Mutational analysis of a minibinder designed against TusB

The target is the bacterial sulfurtransferase complex subunit TusB: MAMLHIVNKSPFERVAFESCLNHASAGDSILMIEDAAVGAVKNTRFSESIEAALKDKSVYVLSGDLAARGLSEDRIITGVTAVDYAGFVDLTVDNDTTQSWL

The starting design is a minibinder of 73 residues: SSLERYVQLMKKLRRQAPEVLRIILSQIRKNLWRKAGENGEDEEEVIEEYEEEYREVKEYFRERIAEKVAELL

Backbone model:
């Protein structure tokens, strides 16, 4: 049973992202949208949390939100996958449940 | 059973697809307004691009739901 977690708040401003990571189980998917996209950036105080999640979870970021913030994909943690709207749809359909941390 | 899995899939999608689609449509709108500022597009052009992308996402969503249903049958 796999769950898609959607997070839209920056981990540097709100605890919702940290709460999401604490609740996610092995095999779950996490999708960063809006301001949460800044959590995908390399070499921050949050990047170790994402790297740990990647060991047993799939982590995604919406490419449009990276572009809106001027973040090129080479700035993004290795293993995090940038997806477009079609990819967002795929994640929704391919997971058993969806949970929003909005 | 296949029927039980179908019922659970339809309950999931009826509850979750509208919220996900609303989030995506909000993102499409924000992104197109940003690009319009960069490209000098007028309001009418932005609305047309939004409607086209909105239709494409809705159609893709329906196609993927149909594929999931077919996997259960």
């Amino acid at each position: 049973m796999a769950m898609l977690h959607i997070v839209n708040k920056s981990p540097f401003e709100r605890v919702a992202f940290e709460s999401c990571l604490n609740h996610a189980s092995a095999g779950d998917s996490i999708l960063m949208i809006e301001d949460a996209a800044v959590g995908a950036v390399k070499n921050t105080r949050f990047s170790e949390s994402i790297e740990a999640a990647l060991k047993d979870k799939s982590v995604y970021v919406l490419s449009g939100d990276l572009a809106a913030r001027g973040l090129s994909e080479d700035r993004i943690i290795t293993g995090v996958t940038a997806v477009d709207y079609a990819g967002f749809v795929d994640l929704t359909v391919d997971n058993d449940t969806t949970q929003s941390w909005l | 059973s296949s029927l039980e899995r179908y019922v659970q899939l339809m309950k999931k999608l009826r509850r979750q697809a509208p919220e996900v689609l609303r989030i995506i449509l909000s993102q499409i709108r924000k992104n197109l307004w940003r690009k319009a500022g960069e490209n000098g597009e007028d309001e009418e052009e932005v609305i047309e691009e939004y409607e086209e992308e909105y239709r494409e996402v809705k159609e893709y969503f329906r196609e993927r739901i149909a594929e999931k249903v077919a996997e259960l049958l």

The site centres on a TusB helix bearing Y85, F88, V89, T92 and V93, edged by acidic D90 and D94. Target residues N95 to S100 adjoin one end, and E34, D65, A68 and R69 lie toward the other. The binder lays two helices across this surface.

Every structure and effect described here is predicted, and none rests on measurement. Each step mutates the incumbent, the best binder so far, and its mutations carry forward only if the variant takes over.

Step 1. K12N+Q27F alters the first helix, where K12 hydrogen-bonds to the target backbone at T92, V93 and N95, and Q27 to target E34 and Y85. In this variant, the predicted interaction is greatly weakened. No reliable pose emerges; asparagine may be too short for those backbone bonds, and the phenylalanine ring cannot replace glutamine's polar contact.

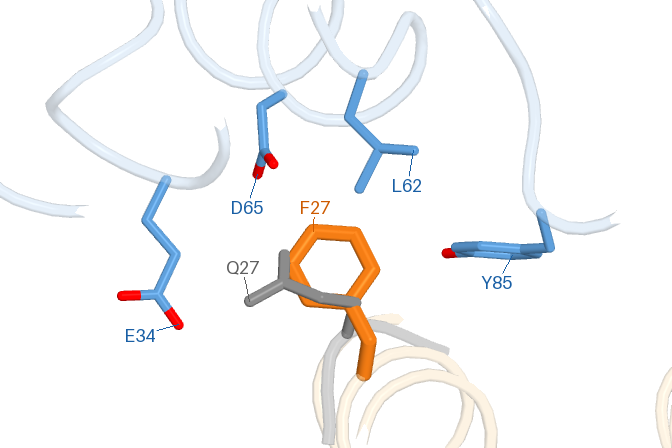
Q27F is overlaid on the earlier pose near target E34, L62, D65 and Y85, with the old side chain gray, the new orange and target residues blue. In every panel, a dashed line is a polar contact in that particular model; some don't hold up in repeat predictions, and the text doesn't count them.

Step 2. Q27E+R64E replaces the same glutamine and, on the second helix, an arginine salt-bridged to target D90 and D94. Basically, the pair pushes predicted binding sharply downward. The binder's placement becomes uncertain, plausibly because E64 turns attraction into repulsion, although E27 may contribute.

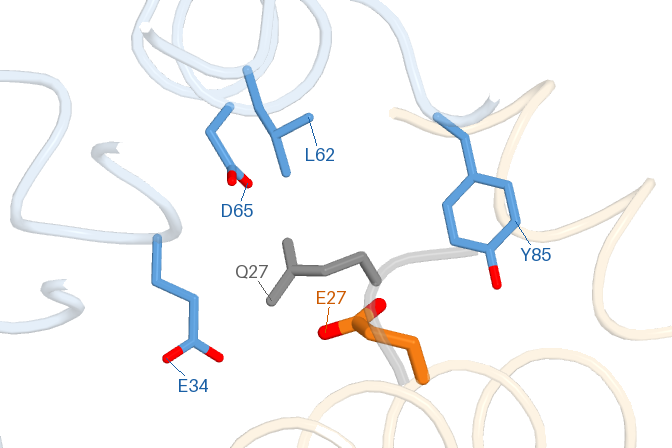
Q27E is shown with target E34, L62, D65 and Y85.

Step 3. K12R+S26K changes the backbone-binding lysine and a first-helix serine without lasting target contact. The complex is likely tighter than with the incumbent, by prediction, and both mutations are kept. R12 extends the backbone bonding to target D96, while K26 forms a salt bridge with target E34. Either arginine's broader hydrogen-bonding group or the new charge pair could account for the gain.

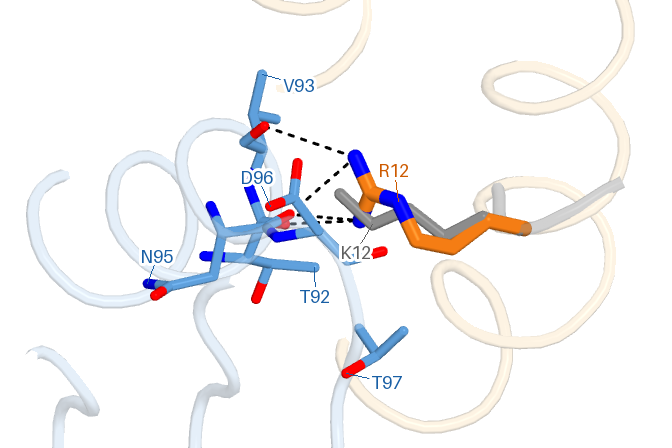
K12R is shown with target T92, V93, N95 and D96.

Step 4. R12M+I24L exchanges that arginine and a first-helix isoleucine resting against target Y85 and F88. In this variant, the modelled interaction is severely weakened. No dependable pose is found. Methionine's side chain cannot donate hydrogen bonds, a probable cause, though leucine may also fit poorly.

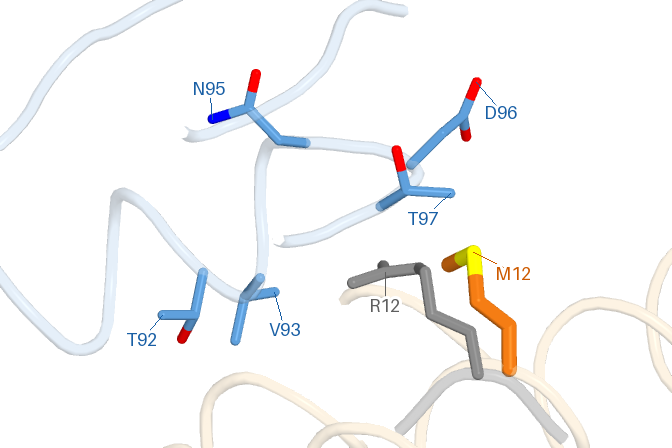
R12M is shown with target T92, V93, N95 and D96.

Step 5. Q27D+L72V replaces the glutamine touching target E34, L62 and Y85, and a second-helix leucine outside the interface. Together they push computed binding upward, giving a new incumbent. V72 stays out of contact, while the D27 side chain hydrogen-bonds to target Y85. That bond may outweigh the unfavorable proximity of aspartate to target E34 and D65.

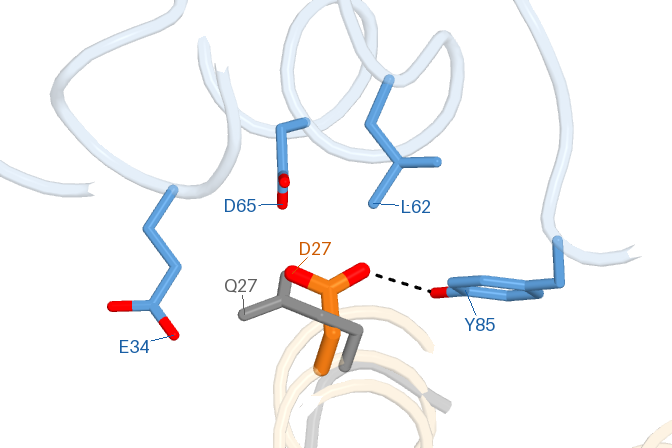
Q27D is shown with target E34, L62, D65 and Y85.

Step 6. K30L+G37R alters the first helix, where K30 only grazes target E34 and G37 has no stable partner. The modelled complex is likely much looser than with the incumbent. Its geometry is unresolved, and such sparse original contacts do not explain the loss.

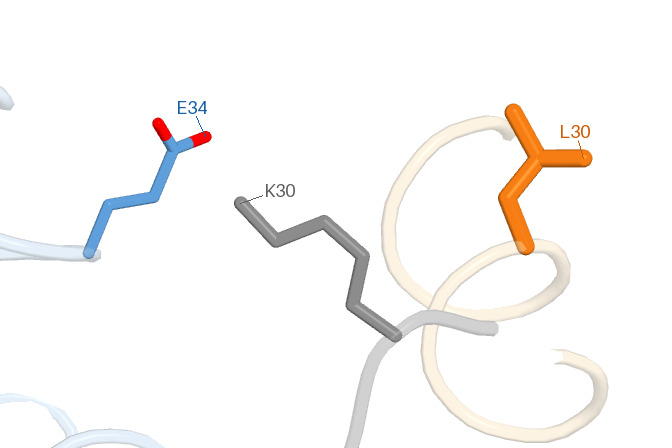
K30L is overlaid on the earlier pose near target E34.

Step 7. W33K+R34W changes first-helix neighbours: W33 makes no persistent contact, and R34 leans on target A68. In this variant, the predicted interaction is essentially preserved, and the incumbent stays. K33 remains uninvolved and W34 still meets target A68, suggesting that this contact does not require a charge.

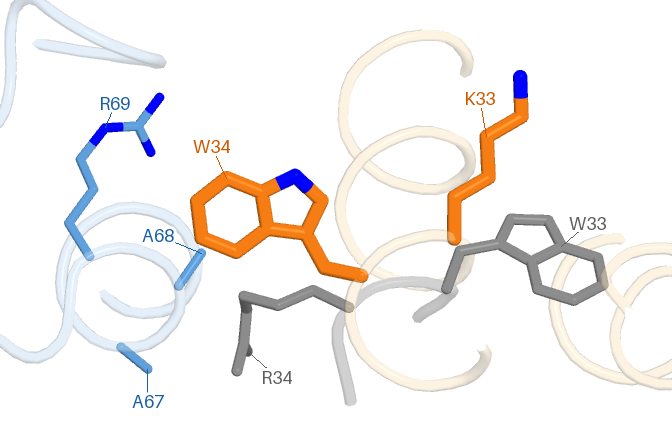
W33K+R34W is shown with target A67, A68 and R69.

Step 8. K26Y+R34V replaces K26, now only brushing target E34, and the arginine against target A68. The pair drives expected binding steeply downward. No convincing pose remains. Losing two positive charges near an acidic patch may matter, as may valine's poor suitability for helices.

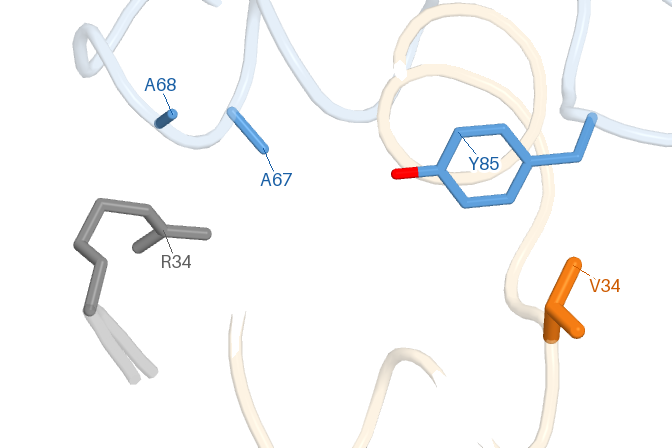
R34V is overlaid on the earlier pose near target A67, A68 and Y85.

Step 9. E53M+Y60R alters the second helix, where E53 touches target Y85, and Y60 lies over target A86 and V89 while hydrogen-bonding to D90. The complex is predicted to be tighter, and this variant becomes the incumbent. M53 offers target Y85 a nonpolar partner, and R60 keeps the packing on A86 and V89 while forming a salt bridge with D90; either could help. Elsewhere, binder R64 shifts its packing from target V89 to D90, binder I28 loses its backbone bond to target Y85, and binder R34 nears the like-charged target R69.

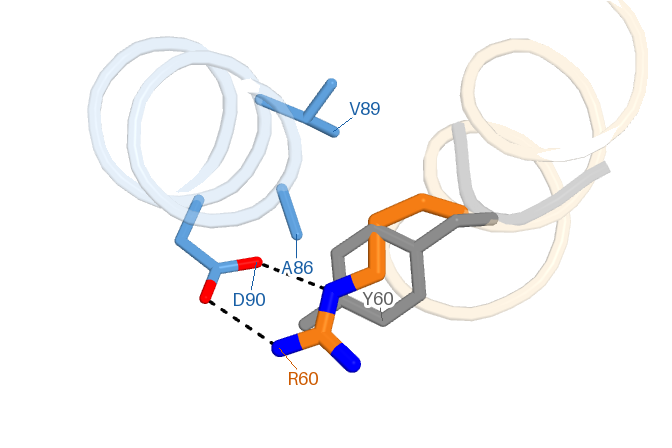
Y60R is shown with target A86, V89 and D90.

Step 10. D27A+N31F replaces first-helix residues that both hydrogen-bond to target Y85, with N31 also bonding to target D65. In this variant, the computed interaction is greatly weakened. The binder has no clear placement, perhaps because neither new side chain can sustain this polar network.

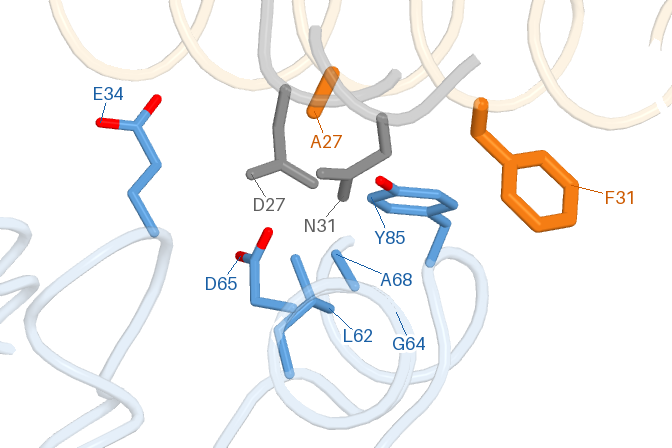
D27A+N31F is shown with target E34, D65 and Y85.

Step 11. R12K+F61L exchanges the backbone-binding arginine and a second-helix ring covering target V89, T92 and V93. Basically, the pair pushes predicted binding downward. K12 still touches target D96 but bonds only to the backbone of N95, and L61 reaches only target V89. Both smaller side chains give up contacts, so either may be responsible.

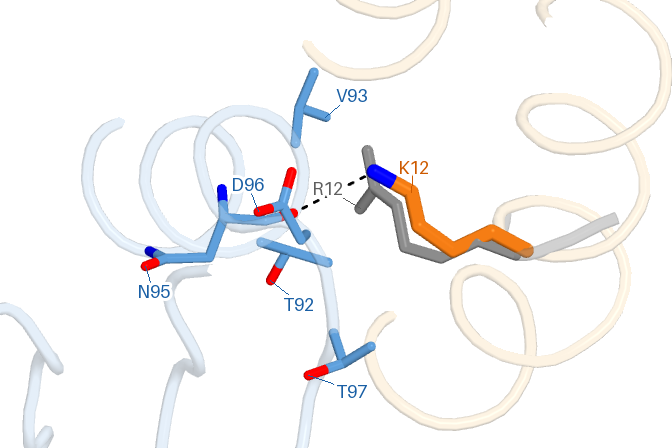
R12K is shown with target T92, V93, N95 and D96.

Step 12. R34W+E71A changes the arginine beside target A68 and R69, and a second-helix glutamate without regular target contact. The modelled complex is likely far looser than with the incumbent. No pose can be trusted, and the contacts offer no explanation, since W34 is tolerated in the different background of step 7.

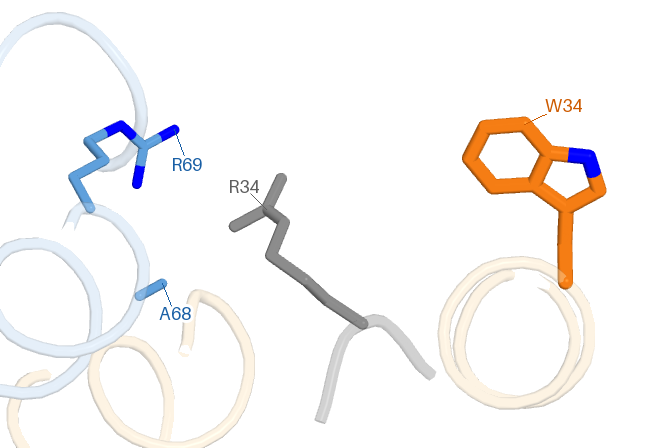
R34W is overlaid on the earlier pose near target A68 and R69.

Step 13. N31F+E52R replaces the asparagine bonded to target D65 and Y85, and a second-helix glutamate off the interface. In this variant, the expected interaction is much weakened. The pose is undetermined. The parallel with step 10 points toward F31, although that mutation is not isolated.

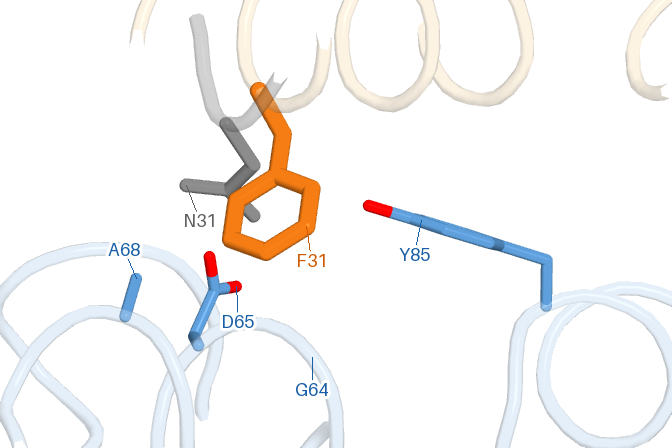
N31F is overlaid on the earlier pose near target D65 and Y85.

Step 14. V20F+I28V alters nonpolar first-helix residues, V20 against target F88 and T92, and I28 against target Y85. Together they push computed binding far downward. V28 retains its partner, but F20 leaves target F88 and touches I6, T92 and T98, while binder Q16 loses its hold on target T97 and T98. The larger ring probably crowds out that glutamine.

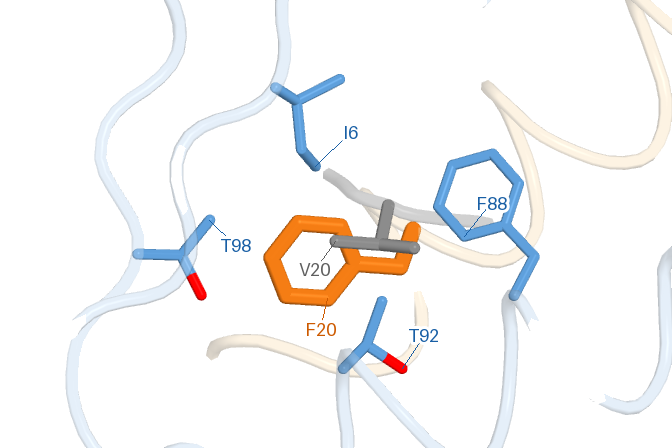
V20F is shown with target I6, F88, T92 and T98.

Step 15. N31F+R34W exchanges the asparagine linking target D65 and Y85, and the arginine on target A68. The complex is predicted to be much looser than with the incumbent. No well-defined pose appears, possibly because two bulky rings suit this polar edge poorly.

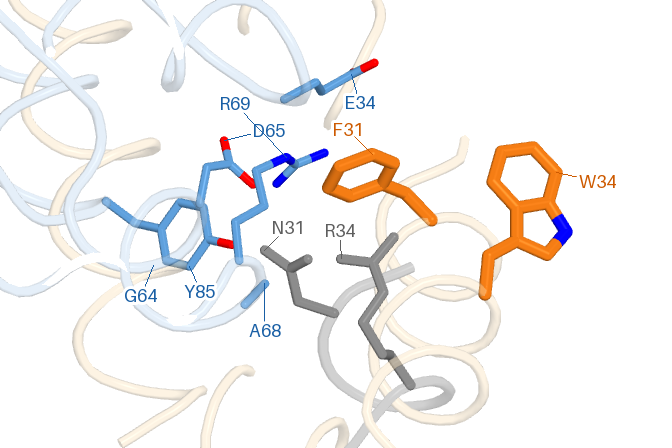
N31F+R34W is overlaid on the earlier pose near target D65, A68, R69 and Y85.

Step 16. I28H+R34Y changes the residues resting on target Y85 and A68, respectively. In this variant, the modelled interaction is severely weakened. The arrangement is uncertain. Histidine may be too polar to replace isoleucine, but its effect cannot be separated from that of tyrosine.

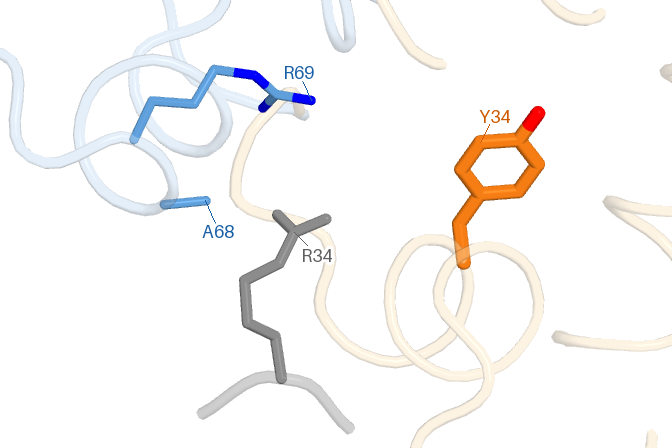
R34Y is overlaid on the earlier pose near target A68 and R69.

Step 17. R60E+F61M replaces the arginine paired with target D90 and the ring over target V89, T92 and V93. The pair pushes predicted binding sharply downward. No credible pose results; E60 probably repels target D90, and methionine may cover the nonpolar patch less well.

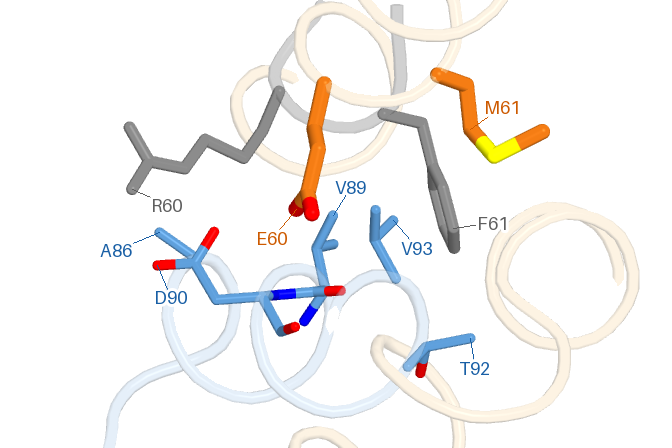
R60E+F61M is shown with target A86, V89, D90, T92 and V93.

The best design is the incumbent from step 9, which carries K12R+S26K+Q27D+E53M+Y60R+L72V and is predicted to bind far better than the start: SSLERYVQLMKRLRRQAPEVLRIILKDIRKNLWRKAGENGEDEEEVIEEYEEMYREVKERFRERIAEKVAEVL

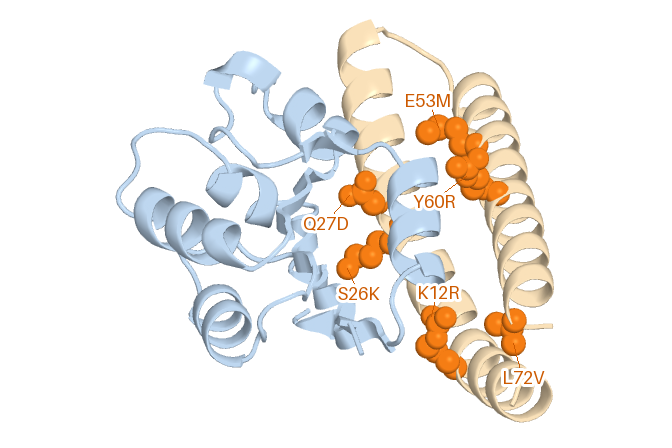
The final complex shows TusB in pale blue and the binder in pale orange, with side chains that differ from the start as orange spheres.

The predictions favor a nonpolar centre, with binder V20, I23 and I24 around target F88, binder I28 and M53 against target Y85, and binder F61 over target V89, T92 and V93. Around it they favor polar side chains: arginine at binder position 12 for the target backbone, Q16 and E19 for the target's T97 to S100 strand, and short hydrogen-bonding residues at 27 and 31 for target Y85. Positive residues complement the acidic rim, with binder R60 and R64 at target D90, R64 also at D94, and binder K30 at target E34.

They disfavor acids at binder positions 60 and 64, large rings at 20 and 31, and loss of the donor groups at 12. Replacing binder R34 never accompanies a predicted gain. Because every mutation is tested with a partner, these preferences for individual positions remain inferences.